User: The target is a transcriptional regulator from Verrucomicrobiota, possibly just one domain of it: MALTRDYKETVVARIQRDPKFARLFYAGAIEMLLEGDTAGGLSRLRDLVHAEITFKELARQTGLGEKTLHRMLHRKGNPTARNLGLIVKRIGEDLGITPRVEVGAAR

The starting nanobody, numbered sequentially along the chain, is: EVQLVESGGGLVQAGESLRLSCAASGSLFNPHTWGWYRQPPGKQREGVAAITIDDTTTYAESVKGRFAISKANAKNTVYLQMNSLRPEDTAVYYCKVSKHGVEYWGQGTQVTVSS

Here is the predicted structure of the unmutated complex.
């Protein structure tokens, strides 16, 4: 017997309501990419675009096609370094933050 | 600092139309929700229409089919098209935007519908 649930909060809704979560989610996307988890990193960037900009508005701002942007951020996507950097930058601007990278010794 | 500037209110006769505009200025980018609210004389403020960042719209039952909300992202502006106006639509209309749980309100614009 399946239980019916009213709902659960989507990641998109949580990003929109909780700016601390949104910042950590953004930082996590970058970390995933640096660790080689491309699918995870792109998936988080996709959720951030949905929550903070939309693909329609990102297309308008960048001049890139909306379908092209969706393909870039699909889990099997392969955006150029230029386009990935632009997308990361636009999300950071919307959140009012700039990522900073620290390099430490391996454990 | 964010400021909301409403325009388009006024005095009209029943059955006529008005279009309200609300432009956001300052450092607010990509609001998560735009909304229109109204306060009829002697009553509490009530929601009229809302549009989310993904263009999902909602309406109060009393205005469905007569009012339409839309936005222009490039102009950072939300609109309320009010058709088939009735005397009970008389109110001060307020624009609201929200982002990350912070709400910003306009000063309101008077709409008066005479019979």
């Amino acid at each position: 017997m399946a239980l019916t649930r009213d709902y659960k909060e989507t990641v998109v809704a949580r990003i929109q309501r909780d700016p601390k979560f949104a910042r950590l989610f953004y930082a996590g996307a970058i970390e995933m990419l640096l660790e080689g988890d491309t699918a995870g990193g792109l998936s988080r960037l996709r959720d951030l675009v949905h929550a903070e900009i939309t693909f329609k508005e990102l297309a308008r701002q960048t001049g890139l096609g909306e379908k092209t942007l969706h393909r870039m951020l699909h889990r099997k996507g392969n955006p150029t370094a230029r386009n990935l950097g632009l997308i990361v930058k636009r999300i950071g601007e919307d959140l009012g933050i700039t990522p900073r990278v620290e390099v430490g010794a391996a454990r | 600092e964010v400021q909301l500037v409403e325009s388009g209110g006024g005095l009209v006769q029943a059955g006529e139309s008005l279009r309200l505009s609300c432009a956001a200025s300052g450092s607010l980018f990509n609001p998560h929700t735009w909304g229109w609210y109204r306060q009829p004389p002697g009553k509490q403020r009530e929601g009229v229409a809302a549009i989310t960042i993904d263009d999902t719209t909602t309406y109060a039952e009393s205005v469905k089919g007569r009012f339409a909300i839309s936005k222009a992202n490039a102009k950072n502006t939300v609109y309320l098209q009010m058709n088939s106006l009735r005397p009970e639509d008389t109110a001060v209309y307020y624009c609201k935007v929200s982002k990350h749980g912070v709400e910003y309100w306009g000063q309101g614009t008077q709409v008066t519908v005479s019979s």

Reply: Every structure and binding effect discussed here is a computer prediction rather than a measurement.

User: What happens in the first step, when the binder's Asn30 goes to Lys?

Reply: Predicted affinity is lower. Asn30, in CDR1, hydrogen bonds to the target's Asp94. Lysine could in principle pair with that acid, but the model cannot place this variant reliably, so the long side chain may fit poorly. The starting design remains the incumbent, the best so far.

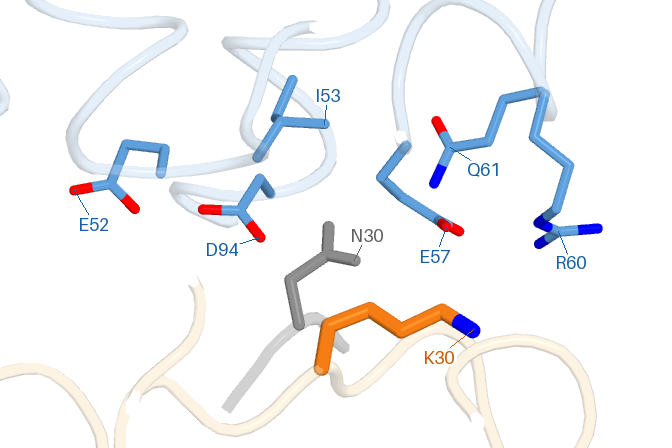
Asn30 to Lys near the target's Glu57 and Asp94, with the old side chain gray, the new one orange and target residues blue. Throughout, dashed lines are the polar contacts of just the one model drawn; some don't hold up in repeat predictions, and the text doesn't count them.

User: What about His32 to Asn together with His100 to Trp?

Reply: The modelled interaction gets much weaker. His32 in CDR1 and His100 in CDR3 both lie against the target's Gln16 and hydrogen bond to its Glu52. Shrinking one and enlarging the other may upset that shared fit, but with no dependable pose, neither mutation can be singled out.

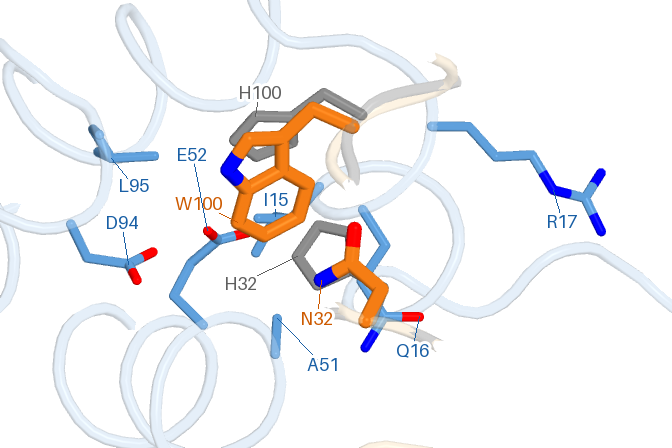
His32 to Asn and His100 to Trp, overlaid on the earlier pose, near the target's Gln16 and Glu52.

User: And Asp55 to Gly with His100 to Lys?

Reply: That pair is predicted to diminish binding sharply. Glycine cannot make the salt bridge from Asp55, in CDR2, to the target's Lys56, and lysine lacks the ring that His100 rests on the target's Gln16 and Pro19. Either loss could matter, and the new arrangement is uncertain.

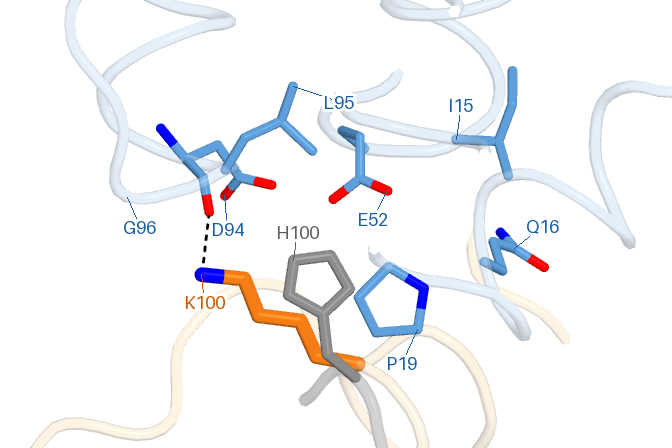
His100 to Lys beside the target's Gln16, Pro19 and Glu52.

User: Suppose Asn30 to Lys is combined with Ile53 to Glu.

Reply: The nanobody is far less likely to bind, by the model, and has no convincing pose. Its Ile53, in CDR2, nestles against the target's Glu52, Ile53 and Thr54. The drop exceeds that from Lys30 alone, suggesting a cost to replacing this nonpolar contact with an acid next to Glu52.

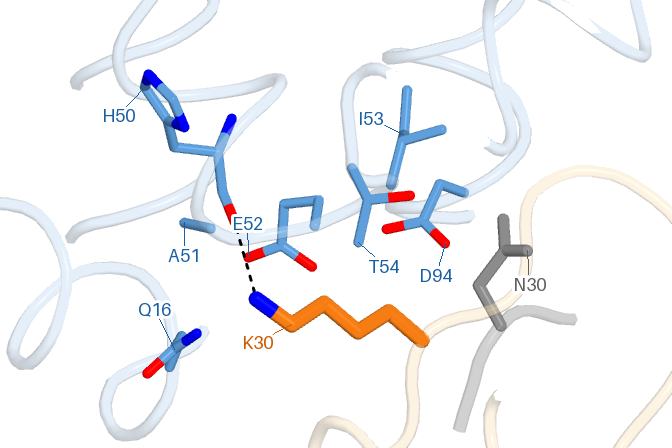
Asn30 to Lys, shown with the target's Glu52, Ile53 and Asp94.

User: How does the binder's Ile53 to Phe do by itself?

Reply: Predicted affinity falls. Phenylalanine is hydrophobic too, but its broad ring may not fit where isoleucine meets target residues 52 to 54. No reliable pose emerges to confirm this.

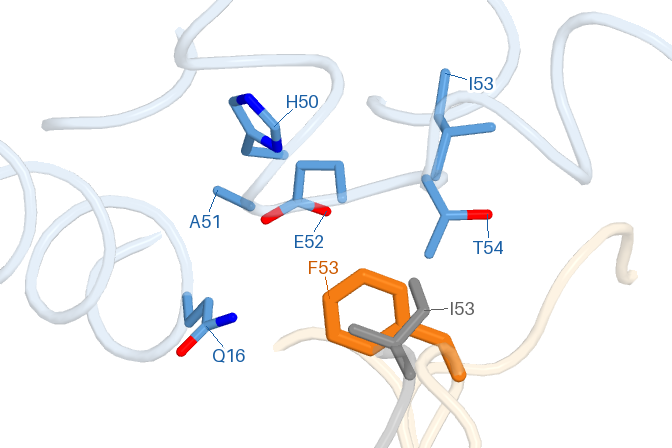
The binder's Ile53 to Phe, facing the target's Glu52, Ile53 and Thr54.

User: What does Lys99 to Asn do?

Reply: It is predicted to diminish binding greatly. Lys99, in CDR3, forms salt bridges with the target's Glu52 and Asp94. Asparagine is shorter and neutral, and the model no longer settles on a pose, so a positive charge reaching these acids looks important.

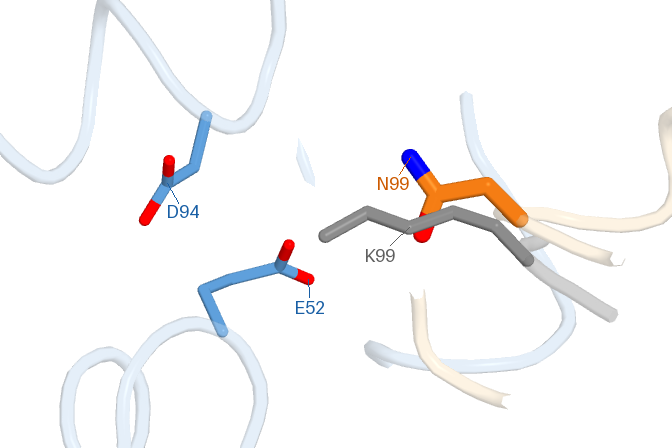
Lys99 to Asn with the target's Glu52 and Asp94.

User: What comes of Asn30 to Thr plus Thr33 to Ile?

Reply: The modelled interaction gets stronger, and this becomes the incumbent. Thr30 hydrogen bonds to the target's Asp94 through its own backbone, while residue 33, also in CDR1, makes no lasting contact before or after.

Elsewhere, framework residue Ala74 now meets the target's Arg60, and Lys99 and His100 gain hydrogen bonds to the target backbone at Glu52 and Ile15, respectively. Asp55 loses its salt bridge, which thus seems dispensable. The nanobody may have settled a little differently, though the credit cannot be divided between the mutations.

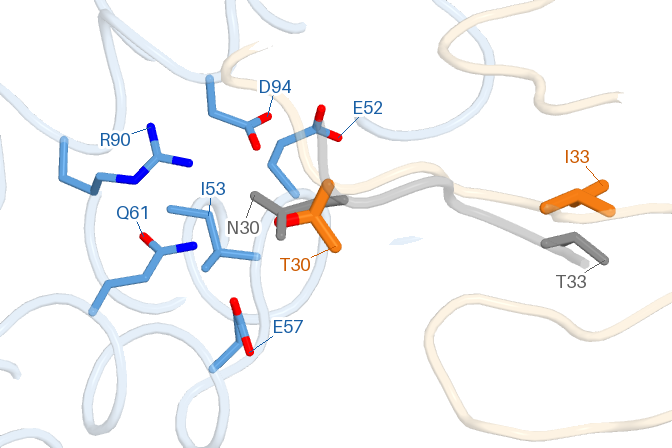
Asn30 to Thr and Thr33 to Ile, with the target's Glu52, Glu57 and Asp94.

User: On that incumbent, what about Ile53 to Leu and Asp54 to Glu in CDR2?

Reply: Predicted affinity is lower. Leucine touches the same target residues as isoleucine did. Asp54 only grazed the target's Thr54, and Glu54 only grazes its Gln16 and His50. The binder's Thr30 even gains a hydrogen bond to Asp94, so the contacts do not explain the decline.

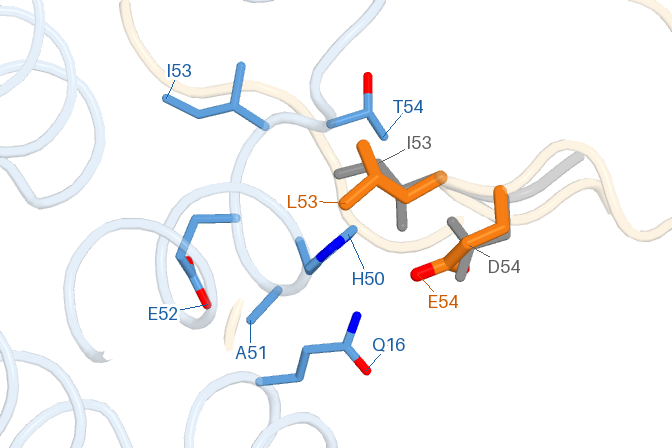
The binder's Ile53 to Leu and Asp54 to Glu, near the target's Gln16, His50 and Thr54.

User: The next step pairs Thr30 to Ile with Ser98 to Gln. How does it fare?

Reply: It is predicted to boost binding, and both mutations join the incumbent. Ile30 keeps the backbone hydrogen bond to the target's Asp94 and adds packing against Glu57, on a helix. Its larger nonpolar surface plausibly suits the carbon stem of that glutamate. Residue 98, in CDR3, has no stable target contact either way, but an indirect contribution remains possible.

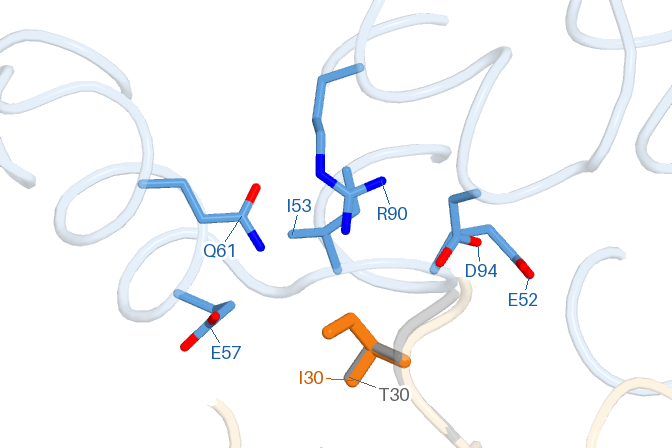
Thr30 to Ile near the target's Ile53, Glu57 and Asp94.

User: What if the binder's Phe29 and Ile53 both go to Val?

Reply: The modelled interaction gets far weaker. Phe29, in CDR1, lay against the target's Asp94, whereas Val29 just brushes Glu93 and Asp94. Val53 retains Thr54 but no longer reaches the target's Glu52 or Ile53.

The binder's His32 gains packing on Glu52 but loses a hydrogen bond to the Ala51 backbone, while Leu28 comes away from Glu93 and Ala74 from Arg60. The smaller side chains probably leave the interface underfilled.

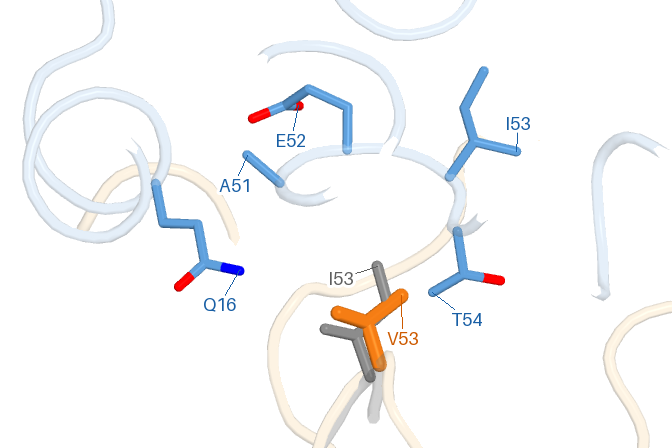
The binder's Ile53 to Val beside the target's Glu52, Ile53 and Thr54.

User: And Phe29 to His with His100 to Asp?

Reply: Predicted affinity drops steeply, with no trustworthy pose. The ring that lay on the target's Asp94 becomes smaller and more polar, and an acid replaces a hydrogen bond partner of the target's Glu52. Charge repulsion is plausible, although this step does not isolate it.

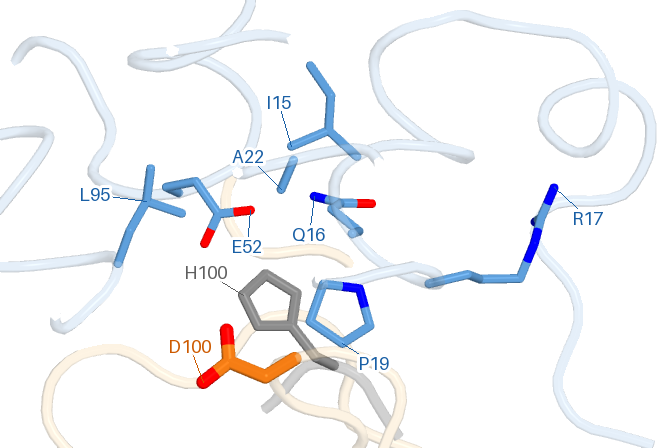
His100 to Asp among the target's Ile15, Gln16, Pro19 and Glu52.

User: How about His100 to Tyr alone?

Reply: By the model, that variant is much less likely to bind. Tyrosine still covers the target's Gln16 and Pro19 and hydrogen bonds to Glu52, now packing against it as well. However, the bond to the Ile15 backbone disappears, as do those from the binder's His32 and Lys99 to the backbone of Ala51 and Glu52. The larger ring may nudge its neighbours out of position.

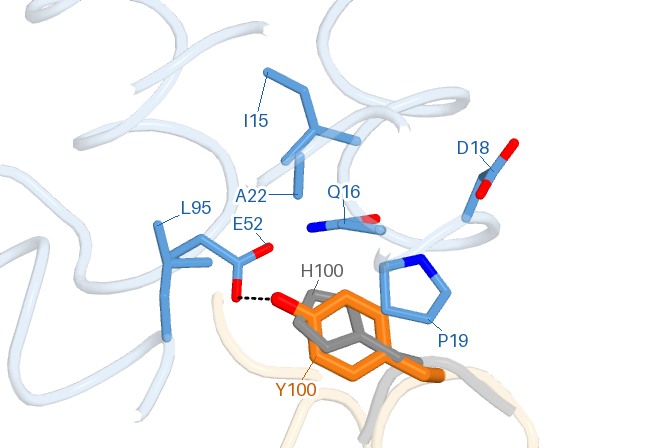
His100 to Tyr among the target's Ile15, Gln16, Pro19 and Glu52.

User: What is the effect of Leu28 to Phe?

Reply: Predicted affinity is essentially unchanged, so the incumbent keeps leucine. This CDR1 residue loses its packing against the target's Glu93 but preserves its backbone hydrogen bond to Arg90. The side chain seems to matter little here.

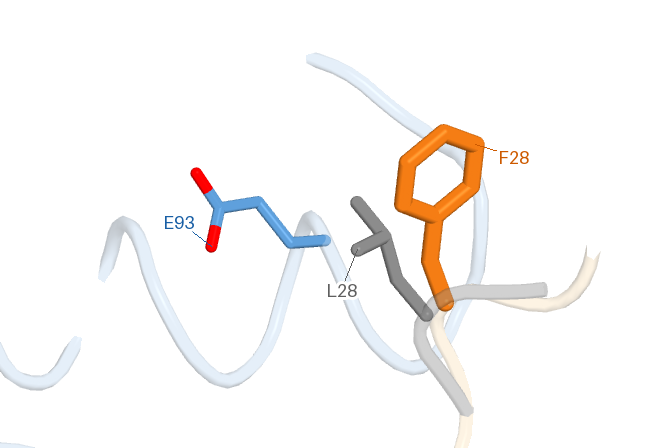
Leu28 to Phe near the target's Glu93.

User: And Lys99 to Tyr?

Reply: The modelled interaction weakens. Tyrosine hydrogen bonds to the side chain and backbone of the target's Asp94, but gives up the salt bridges and the bond to the Glu52 backbone. The binder's His32 also loses Ala51, and Ala74 loses Arg60. Neutral hydrogen bonds appear to be an incomplete substitute for the charge.

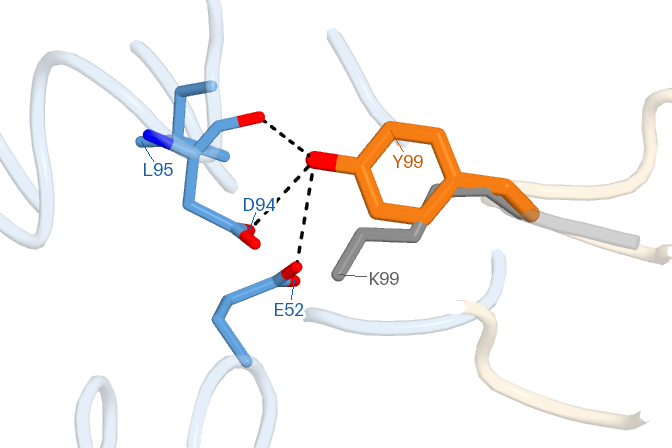
Lys99 to Tyr with the target's Glu52, Asp94 and Leu95.

User: What follows if the binder's Phe29 and Ile53 both go to Lys?

Reply: The pair is predicted to diminish binding severely, and the model finds no credible placement. These residues sit against the target's Asp94 and Glu52, respectively, yet positive charges do not help. Nonpolar packing may be what one or both positions need.

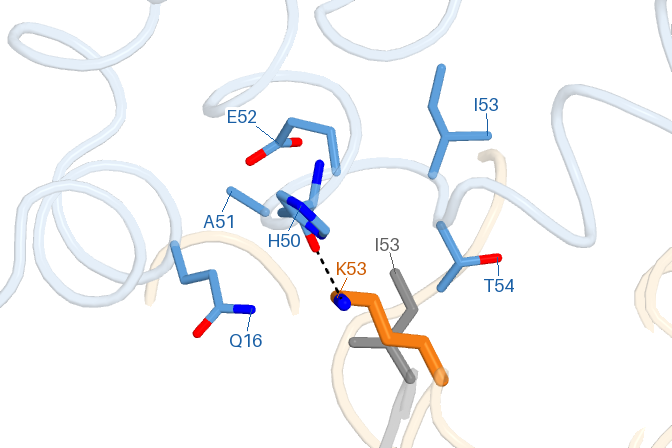
The binder's Ile53 to Lys facing the target's Glu52, Ile53 and Thr54.

User: What about Gly101 to Thr?

Reply: Predicted affinity is higher, making this the incumbent. In CDR3, Gly101 only skimmed the target's Gln16, and Thr101 only skims Arg17 and Pro19, so direct contacts hardly account for the gain. Replacing a flexible glycine might steady the loop that carries Lys99 and His100.

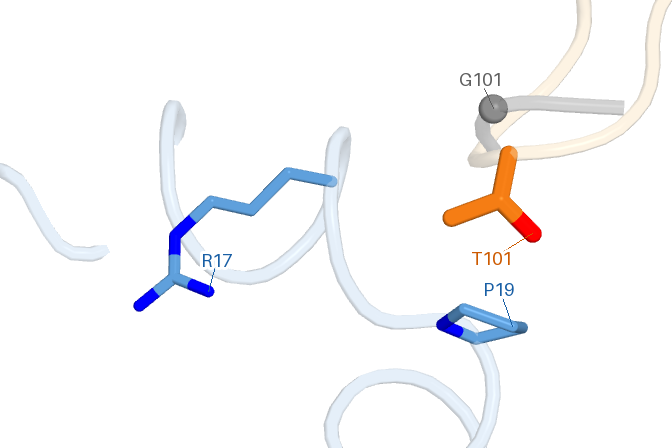
Gly101 to Thr near the target's Arg17 and Pro19.

User: And Ile30 to Leu with His32 to Phe?

Reply: The modelled interaction becomes much weaker, and the pose is uncertain. In the incumbent, Ile30 fits against the target's Ile53 and Glu57, and leucine branches differently. Phenylalanine cannot make the hydrogen bonds from His32 to the target's Glu52 and Ala51 backbone. Either change could be responsible.

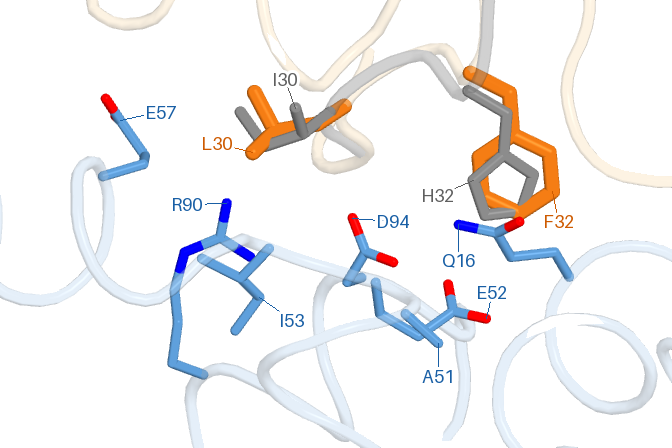
Ile30 to Leu and His32 to Phe, with the target's Ala51, Glu52, Ile53 and Glu57.

User: Which design comes out best overall?

Reply: The one carrying Asn30 to Ile, Thr33 to Ile, Ser98 to Gln and Gly101 to Thr. Its predicted affinity is far higher than at the start, and its interface is modelled with confidence.

Its sequence is: EVQLVESGGGLVQAGESLRLSCAASGSLFIPHIWGWYRQPPGKQREGVAAITIDDTTTYAESVKGRFAISKANAKNTVYLQMNSLRPEDTAVYYCKVQKHTVEYWGQGTQVTVSS

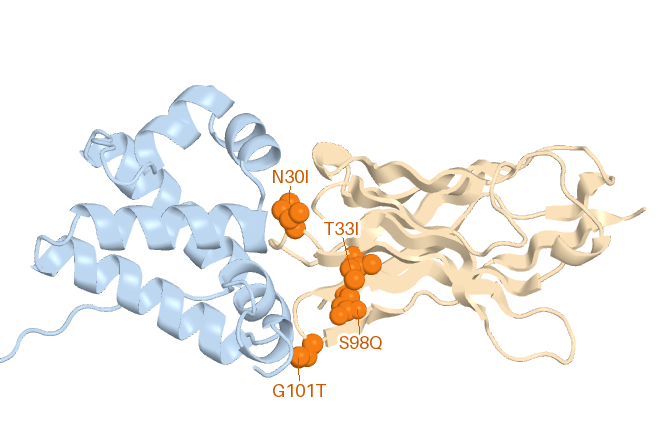
The whole final complex, with the target pale blue, the binder pale orange and the side chains that differ from the start as orange spheres.

User: So what does this target want from a binder?

Reply: The predictions favor polar anchors on a largely helical, acidic patch, surrounded by closely fitting nonpolar side chains. On the binder, Lys99 supplies the positive charge for the target's Glu52 and Asp94. His32 and His100 offer compact rings that hydrogen bond to Glu52 while resting on Gln16, though His32 was only changed alongside other residues.

For packing, they favor the binder's Ile53 against target residues 52 to 54, Ile30 against the target's Ile53 and Glu57, and Phe29 against Asp94. Framework residues Asn73 and Ala74 add contacts with the target's Glu57 and Arg60. Threonine is preferred to glycine at binder position 101, and position 28 accepts leucine or phenylalanine.

They argue against removing the charge at 99, putting larger rings at 53 or 100, or shrinking 29 and 53 together. They also discourage adding lysines just because target acids are nearby: every variant with one at 29, 30, 53 or 100 has lower predicted affinity.